Interface mutations in an antibody designed against dihydroneopterin aldolase

The target was dihydroneopterin aldolase, an enzyme of folate biosynthesis, from Burkholderiaceae. The site was a mostly helical surface on which leucine, valine and alanine side chains lay among arginines and acidic residues. All structures and outcomes described here were computed from models of the interface, and none was measured.

The target sequence was: MNVTKGEPEIEWEVVIDRLRADTRIGIHDHERAPQPVVIDAVLRCRAHALPERIDDCLDYDAFCRLLRAHLERQTHTDLVERLAADLLVLAFERFSMLDDASLTVYKPHAVRAAESVGVRLHWRRADYAKATCDALSAFA

The starting antibody Fv was: VH: QITLKESGPTLVKPTQTLTLTCTFSGFSLSFSVNEFSWIRQPPGKALEWLASIEGGKDPHYNPSLKSRLTVTKDTSKNQVVLTMTNMDPVDTATYYCARELVFGFDYWGQGTLVTVSS VL: DIQMTQSPSSLSTSVGDRVTITCRASQDVSPDVAWYQQKPGKAPKLLIYDANFLHSGVASRFSGSGSGTDFTFTISSLQPEDVATYFCQQYYKLPPTFGQGTKLEIK

A model of the two together, with the target as the first chain:
């Protein structure tokens, strides 16, 4: 008699190193024009089996195009912390297989003494759900 | 589970001001990735974009209609309001509110037909 | 404003046939083109974004292609539920503008 073990859960991390874009970010008057930013991201997904089709995977080309398009089209954001949250909302909404994401937004020209400074935000799907739920909490 | 719903009058007389409200759920305008638009469709004709509003930002208006349009939002009520002045029979159309998440309008309200006649 | 011109204005064909609809922009808008399906009395439904990406939950028989000013929407094997009006939209520049549509019918 054979009791079937569940198939192992397989976890992948999609890694995005130094995705470049121009965006309007910051509180100073000269920051109303686009400036370079750099995005690092680690995206965690789970599956029951090895993927056999592109639809079974997180499409990292689609992810990068999505983030760059938003960054280059958005009108302005004051705080890098808000921008990072906006990008994670976008990621979790568009990629339903995403369990966990870490995203860093760098401003490479913000501090002359540093090569780059940035803000990192890490969300699990539950954190995304809470963030969007809190934003909706007035009435349903 | 994103939903949008238009509400307001279905009959308006020429020269009057139209006020439509879109009530939405499942997303927040406090995040700048959510862009909200008003779009209309005259019977049997192409869609025409009227205005948009990005979270926390000033609205953008169709230049051909800019003098007649005002969009305001109330994030505490999850509502966006369109005001269009000096209505004319040519403005008879189904008015939609829609959400854009970067690429195209992925969620639409059911639409409301607004008829402009005496 | 950027004009989006669709061809043909209407099309009647058989279940199982390949359907091709074209959209020409008055200037380069690549890849900022979306395709929508609209059934009578209903709101539009997004099918294709960024010229060739299939929106979530949309059947794989739908596809898009093209660049520059010329864009194509394809249904690989027409199904009865595909009877609708189809139209393109550019979002390269404000105001976003829509094609006038192609009414698709089954013989």
């Amino acid at each position: 008699m054979n009791v079937t073990k569940g198939e192992p859960e397989i976890e992948w991390e999609v890694v995005i190193d130094r995705l470049r874009a121009d965006t309007r970010i910051g509180i100073h008057d000269h920051e109303r024009a686009p400036q370079p930013v750099v995005i690092d991201a680690v995206l965690r997904c789970r599956a029951h089996a090895l993927p056999e089709r592109i639809d079974d995977c997180l499409d990292y080309d689609a992810f990068c195009r999505l983030l760059r398009a938003h960054l280059e089209r958005q009108t302005h954001t004051d705080l890098v912390e808000r921008l990072a949250a906006d990008l994670l909302v976008l990621a979790f909404e568009r990629f339903s297989m995403l369990d966990d994401a870490s995203l860093t937004v760098y401003k490479p020209h913000a501090v002359r003494a540093a090569e780059s400074v940035g803000v990192r935000l890490h969300w699990r799907r539950a954190d995304y759900a809470k963030a969007t739920c809190d934003a909706l909490s007035a009435f349903a | 589970q994103i939903t949008l719903k238009e509400s307001g009058p279905t009959l308006v007389k020429p020269t009057q001001t139209l006020t439509l409200t879109c009530t939405f759920s499942g997303f927040s305008l406090s995040f700048s990735v959510n862009e909200f638009s008003w779009i209309r469709q005259p019977p049997g004709k192409a869609l025409e974009w009227l205005a948009s509003i990005e979270g926390g930002k000033d609205p953008h208006y169709n230049p051909s209609l800019k003098s007649r349009l005002t969009v305001t939002k109330d994030t505490s009520k999850n509502q966006v309001v369109l005001t269009m002045t000096n209505m004319d029979p040519v403005d008879t159309a189904t008015y939609y509110c829609a959400r854009e998440l970067v690429f195209g309008f992925d969620y639409w309200g059911q639409g409301t037909l607004v008829t402009v006649s005496s | 404003d950027i004009q989006m011109t669709q061809s043909p204005s209407s099309l009647s064909t058989s279940v199982g046939d390949r359907v091709t609809i074209t959209c020409r922009a008055s200037q380069d808008v690549s890849p900022d083109v979306a395709w929508y399906q609209q059934k009578p009395g209903k709101a539009p439904k997004l099918l294709i974004y960024d010229a060739n990406f299939l929106h979530s939950g949309v059947a794989s028989r739908f596809s898009g292609s093209g660049s520059g000013t010329d864009f194509t929407f394809t249904i690989s094997s027409l199904q009865p539920e595909d009877v609708a009006t189809y139209f393109c939209q550019q979002y390269y520049k404000l105001p976003p503008t829509f094609g006038q549509g192609t009414k698709l019918e089954i013989k």

The prefixes H: and L: mark the binder's heavy and light chains, each numbered sequentially, and unprefixed residues belong to the target. Each variant was built on the best design so far, initially the starting Fv, and compared with it. Only improvements were carried forward.

With H:V102A/L:Y91N, predicted binding got worse. H:Val102 in CDR-H3 had rested against Leu66, Ala69, His70 and Leu90, whereas L:Tyr91 had only grazed Arg73. Alanine would cover less of that largely nonpolar patch, but the variant could not be placed reliably on the target, so this explanation remained an inference.

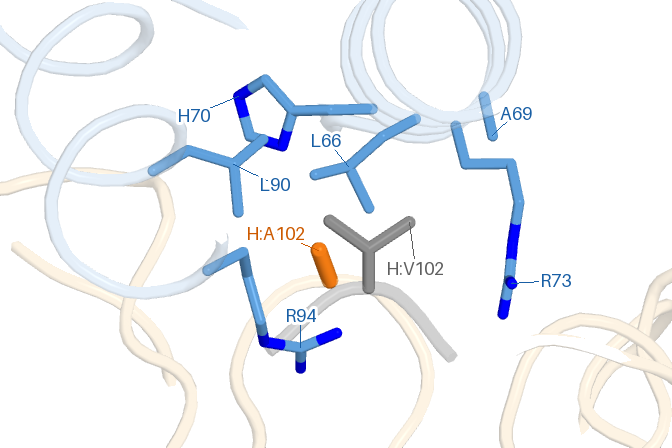
H:V102A is shown near Leu66, His70 and Leu90, with the old side chain gray, the new one orange and target residues blue. These views use one predicted model apiece and draw its polar contacts as dashes; some don't hold up in repeat predictions, and the text doesn't count them.

Carrying H:F31Y/H:E54D/H:K57D/L:L94Y, the binder was expected to attach less firmly. H:Phe31 in CDR-H1 had lain against Val89 and Thr132. In CDR-H2, H:Glu54 had hydrogen-bonded to Thr75 and H:Lys57 to the His76 backbone, while L:Leu94 had no steady partner. The new complex was too uncertain to show which interactions survived.

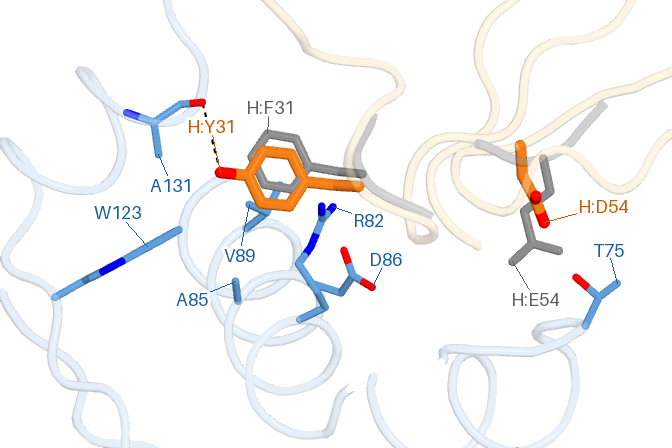
H:F31Y/H:E54D is shown with target residues Thr75, Arg82 and Val89.

After H:F31H/H:K57Q/H:F103Y, the computed affinity was lower. H:Phe103 had packed against Arg65, Leu66 and Ala69, so two contacting phenylalanines became more polar as the lysine beside His76 lost its charge. Polar groups are costly to bury without partners, a possible explanation that could not be checked without a dependable model.

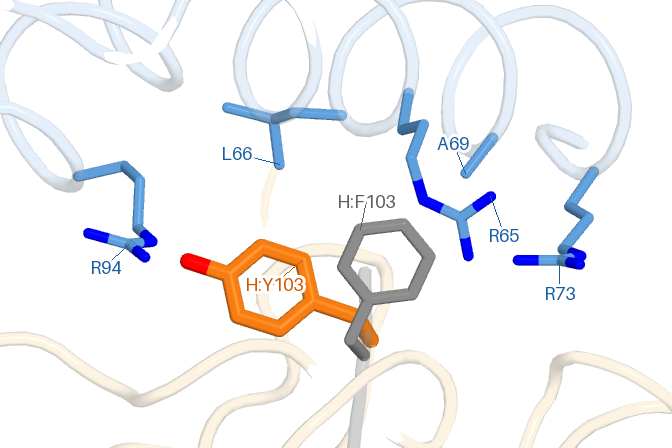
H:F103Y appears beside Arg65, Leu66 and Ala69 of the target.

The combination H:F27L/H:F31Y/H:S32Y/L:Y49N hurt predicted binding. H:Ser32 had hydrogen-bonded to Asp86 through both backbone and side chain, while H:Phe27 and the framework residue L:Tyr49 had merely brushed Leu136 and Arg94, respectively. Tyrosine may have fitted poorly in the serine's place, but no clear binding geometry emerged.

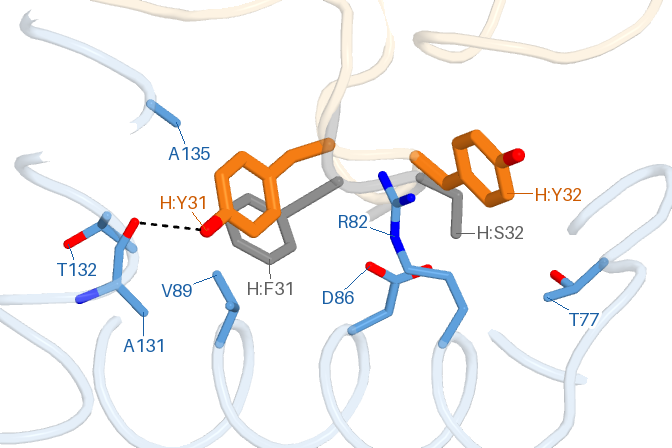
H:F31Y/H:S32Y is drawn with target residues Arg82, Asp86 and Val89.

When it came to H:S32G/H:E54D/H:D58N, modelled binding got better, and all three mutations were kept. H:Gly32 retained the backbone hydrogen bond to Asp86. The shorter H:Asp54 scarcely reached Thr75, but H:Asn58, at a previously unengaged position, now hydrogen-bonded to it and packed against it. The binder also shifted, bringing H:Phe27 onto Val89 and Thr132, although L:Phe53 lost its packing on Arg65 and H:Asp106 approached the like-charged Glu93. The gain may have come from this reseating as much as from any one side chain.

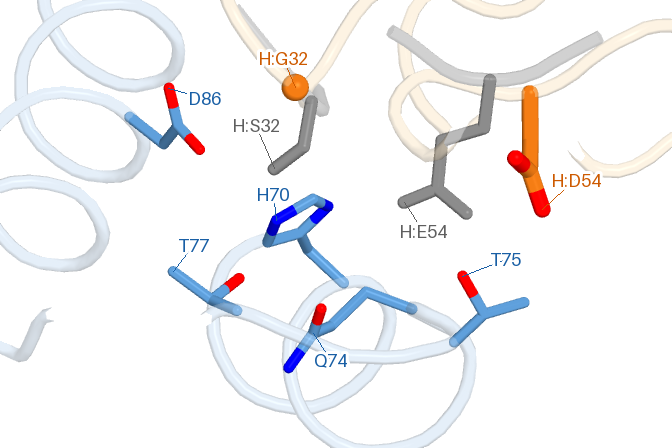
H:S32G/H:E54D is shown near target residues His70, Thr75 and Asp86.

Bearing H:F31Y/H:N34I/L:D32F, the binder was predicted to hold less firmly. H:Tyr31 gained a hydrogen bond to the Ala131 backbone but left Arg82, Trp123 and Thr132 for Ala85 and Asp86, and H:Ile34 only skimmed Val89. In CDR-L1, the salt bridges from L:Asp32 to Arg65 and Arg73 gave way to a phenylalanine with no lasting contact. The binder moved, losing the H:Phe27 packing and the H:Asn58 hydrogen bond. These losses presumably outweighed the additions.

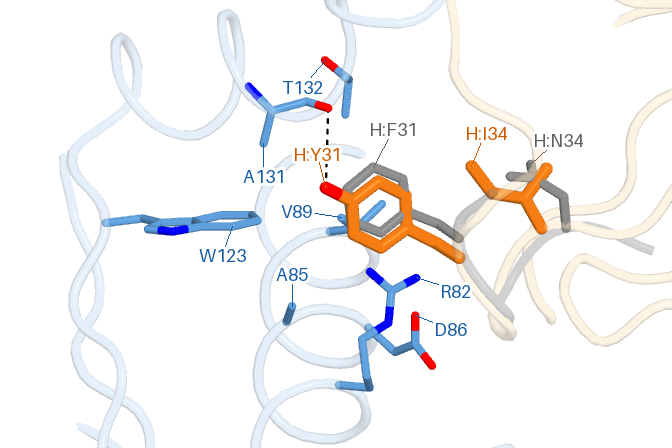
H:F31Y/H:N34I appears among target residues Arg82, Val89, Ala131 and Thr132.

Following H:K57D/H:N58E/L:P31Y/L:P96F, the expected affinity was lower. H:Glu58 lacked the asparagine's hydrogen bond to Thr75, and L:Tyr31 hardly met Arg65, where proline had packed. The other two positions had no stable contact before or after. Although H:Asn78 reached Phe139, H:Phe27 left Thr132, and Arg65 lost both H:Phe103 and L:Asp32, suggesting a loosening in separate parts of the site.

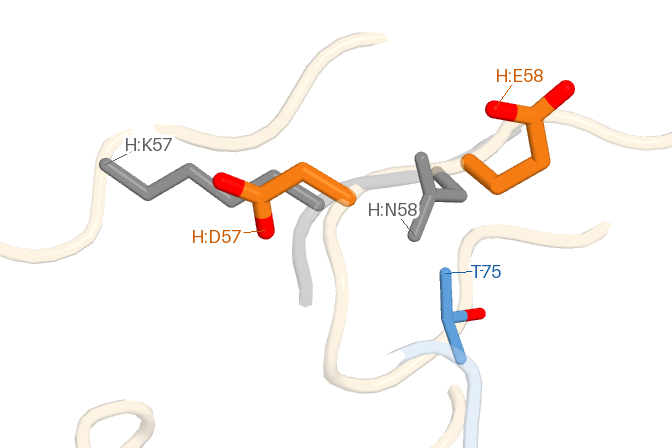
H:K57D/H:N58E is drawn with Thr75 of the target.

The set H:F27H/H:V33K/H:D54Q/L:D50Q hurt computed binding severely and yielded no trustworthy complex. H:Val33 had nestled among His70, Asp86, Val89 and Leu90, and L:Asp50 had formed a salt bridge with Arg65. H:Phe27 had covered Val89 and Thr132, while H:Asp54 was marginal. Placing lysine in partly nonpolar surroundings and removing a charge pair were both plausible costs.

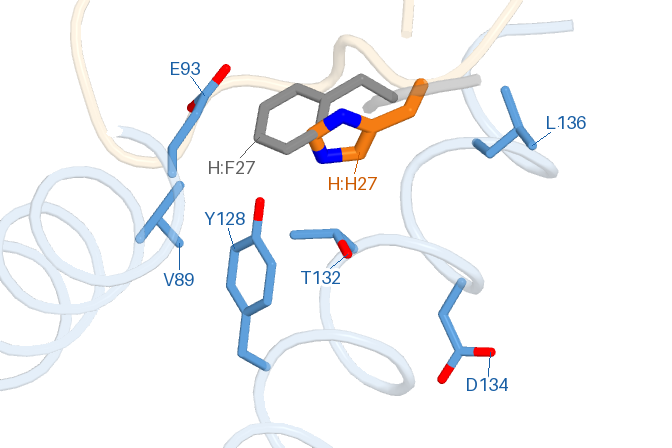
H:F27H is shown beside target residues Val89, Glu93 and Thr132.

With H:F27Y/H:D54Y/H:R99Q/H:L101Y, predicted binding got far worse. In CDR-H3, H:Arg99 had formed a salt bridge with Glu93, and H:Leu101 had lain against Leu90 and Glu93 with its backbone hydrogen-bonded to Arg94. Glutamine could not supply that charge, and the three tyrosines added bulk, but the binder's position was too uncertain to separate these effects.

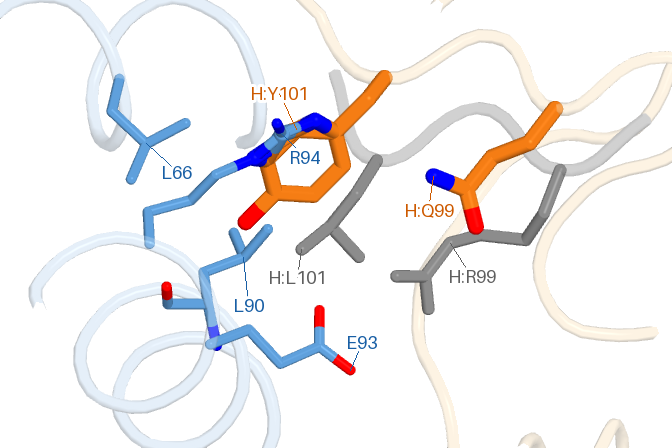
H:R99Q/H:L101Y appears with target residues Leu90, Glu93 and Arg94.

Carrying L:P31Y/L:D32F, the binder was expected to attach much less firmly, and its placement was unresolved. The mutations removed the proline that rested on Arg65 and the aspartate that paired with Arg65 and Arg73. As in the earlier variant containing L:D32F, an aromatic ring may have been a poor substitute for a negative charge beside these arginines.

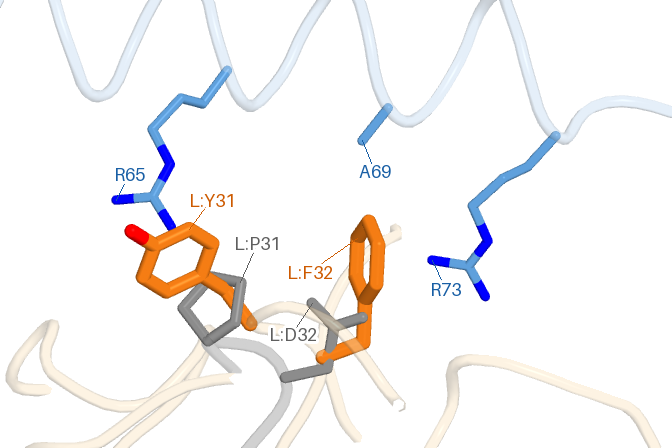
L:P31Y/L:D32F is drawn near Arg65, Ala69 and Arg73 of the target.

After H:N34F/L:P31Y/L:A51G/L:N52E, the modelled affinity was higher, making this the best design so far. Neither asparagine had held a steady contact, whereas H:Phe34 packed against Val89 and Glu93, and L:Glu52 in CDR-L2 formed a salt bridge with Arg65 despite the nearby Asp61. L:Tyr31 rested on Arg65 as proline had, and L:Gly51, like alanine, had no partner. Elsewhere, H:Leu101 gained packing on Arg94, L:Tyr49 on Leu66 and L:Phe53 on Asp59, while H:Phe27 left Val89 and Thr132, and H:Val33 left Leu90. The ring on Val89 and the new charge pair were likely contributors, though neither was tested alone. L:P31Y was evidently tolerable in this setting.

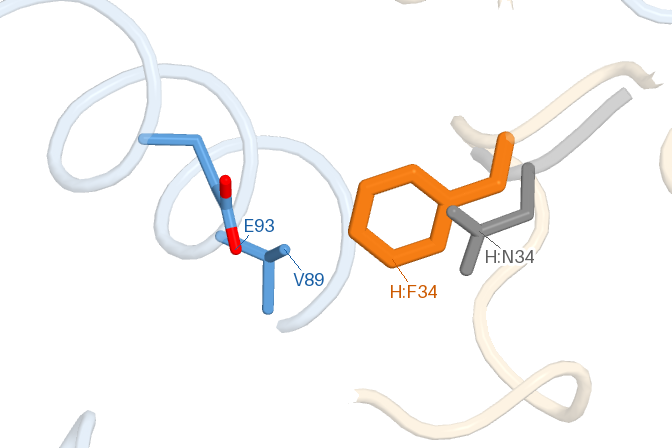
H:N34F is shown with target residues Val89 and Glu93.

The pair H:G32H/L:F53E left predicted binding about the same and was not retained. H:His32 kept the backbone bond to Asp86 and added hydrogen bonds to Thr77 and the His76 backbone. L:Glu53 exchanged aromatic packing on Asp59, Asp61, Ala62 and Arg65 for a salt bridge to Arg65, close to the like-charged Asp59. With packing also lost from H:Phe103, L:Tyr31 and L:Tyr49, gains and losses appeared to cancel.

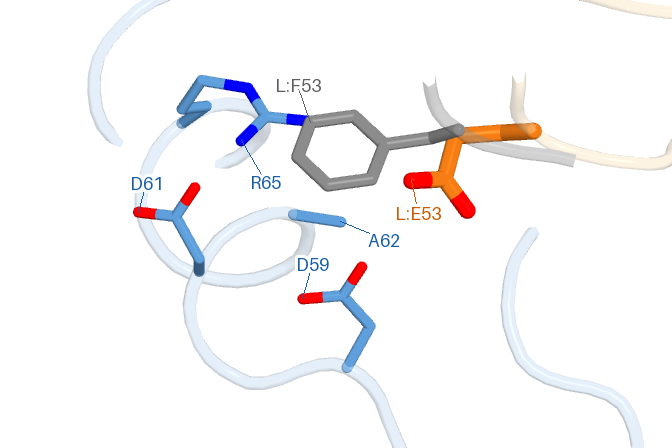
L:F53E appears among target residues Asp59, Asp61, Ala62 and Arg65.

In the case of H:S30G/H:G32L/H:L101N/L:F53L, computed binding got much worse, with no reliable arrangement of the complex. The first two positions had bonded through their backbones to Arg82 and Asp86, and altered flexibility may have disturbed that loop. Asparagine probably matched the H:Leu101 site on Leu90, Glu93 and Arg94 poorly, and leucine lacked the flat face of L:Phe53.

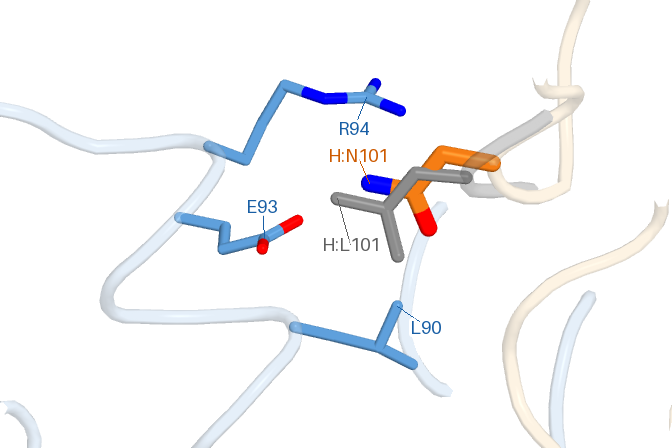
H:L101N is drawn beside target residues Leu90, Glu93 and Arg94.

Bearing H:L29M/L:H55N, the binder was predicted to attach more firmly, and both mutations were carried forward. Neither leucine nor methionine at H:29 held a steady target contact, and L:Asn55 hydrogen-bonded to Arg94 just as histidine had. The mutated residues' own contacts therefore did not explain the gain. A new bond between the backbones of H:Ser28 and Thr132 suggested an indirect adjustment of CDR-H1.

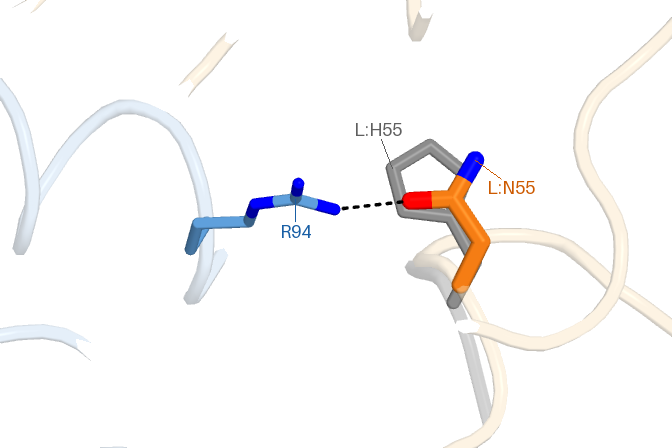
L:H55N is shown with Arg94 of the target.

Following H:F31Q/H:D54N/L:S56W, the expected affinity was far lower. H:Gln31 stayed on Thr132 and hydrogen-bonded to the Ala131 backbone, but lacked the phenylalanine's packing on Arg82 and Val89. H:Asn54 lost a faint contact with Thr75, while L:Trp56 kept the serine's hydrogen bond to Ser96 and added packing. The backbone bonds of H:Ser30 and H:Gly32 disappeared, as did H:Leu101 packing on Arg94. The phenylalanine may thus have helped to seat its whole loop.

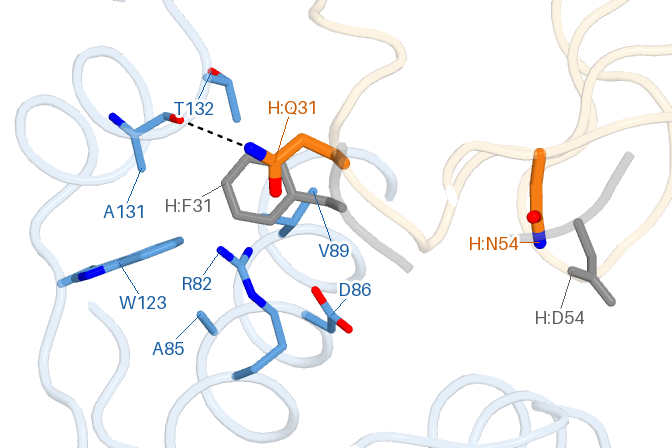
H:F31Q/H:D54N appears with target residues Arg82, Val89, Ala131 and Thr132.

The combination H:G32N/H:V102L/L:S56F hurt modelled binding greatly. H:Asn32 preserved the backbone bond to Asp86, which H:Phe31 now also touched. H:Leu102 kept Leu66 and Leu90, reached Ala69 and His70, and bonded through its backbone to Arg73. However, L:Phe56 traded the hydrogen bond to Ser96 for packing, L:Tyr49 left Leu66, and the salt bridges from L:Asp32 to Arg73 and L:Glu52 to Arg65 broke. Added heavy-chain contact apparently could not offset these light-chain losses.

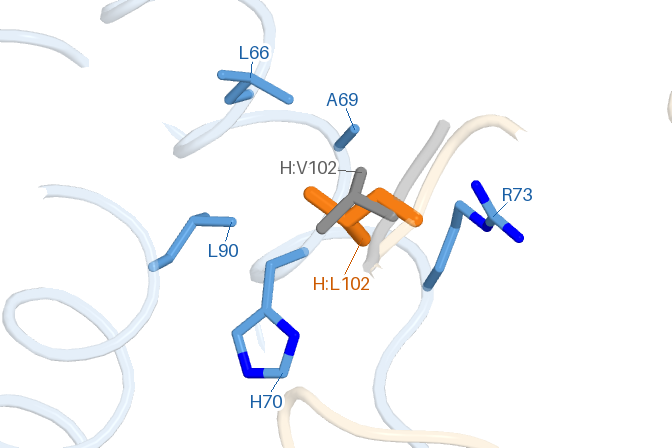
H:V102L is drawn among target residues Leu66, Ala69, His70, Arg73 and Leu90.

The best design overall was the variant that added H:L29M/L:H55N to the previously retained H:S32G/H:E54D/H:D58N and H:N34F/L:P31Y/L:A51G/L:N52E. Its predicted binding was far better than that of the starting Fv, although its interface was modelled with only moderate confidence.

Its sequence was: VH: QITLKESGPTLVKPTQTLTLTCTFSGFSMSFGVFEFSWIRQPPGKALEWLASIDGGKNPHYNPSLKSRLTVTKDTSKNQVVLTMTNMDPVDTATYYCARELVFGFDYWGQGTLVTVSS VL: DIQMTQSPSSLSTSVGDRVTITCRASQDVSYDVAWYQQKPGKAPKLLIYDGEFLNSGVASRFSGSGSGTDFTFTISSLQPEDVATYFCQQYYKLPPTFGQGTKLEIK

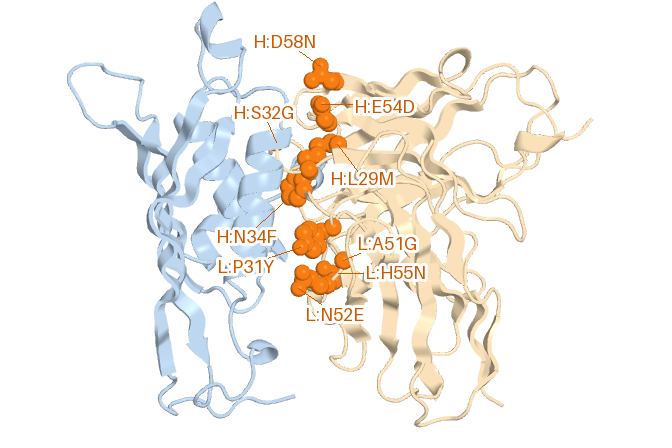
The final complex is shown with the target pale blue, the binder pale orange and side chains that differ from the start as orange spheres.

Taken together, the predictions favored nonpolar side chains over the target's exposed helices: H:Phe31, H:Val33 and H:Phe34 around Val89, and H:Leu101, H:Val102 and H:Phe103 across Leu66 and Leu90. Around these they favored complementary charges, with L:Asp50 and L:Glu52 facing Arg65, L:Asp32 facing Arg73 and H:Arg99 facing Glu93. Small polar side chains at H:Asn58, L:Asn55 and L:Ser56 supplied hydrogen bonds to Thr75, Arg94 and Ser96, while the CDR-H1 backbone engaged Arg82, Asp86 and Thr132.

The predictions disfavored variants that made the central nonpolar residues more polar, resized H:Val102 or removed a charged partner, although mutations always came in groups and individual blame remained uncertain. They favored adding contacts from unengaged positions, provided that the central packing, salt bridges and backbone hydrogen bonds largely survived.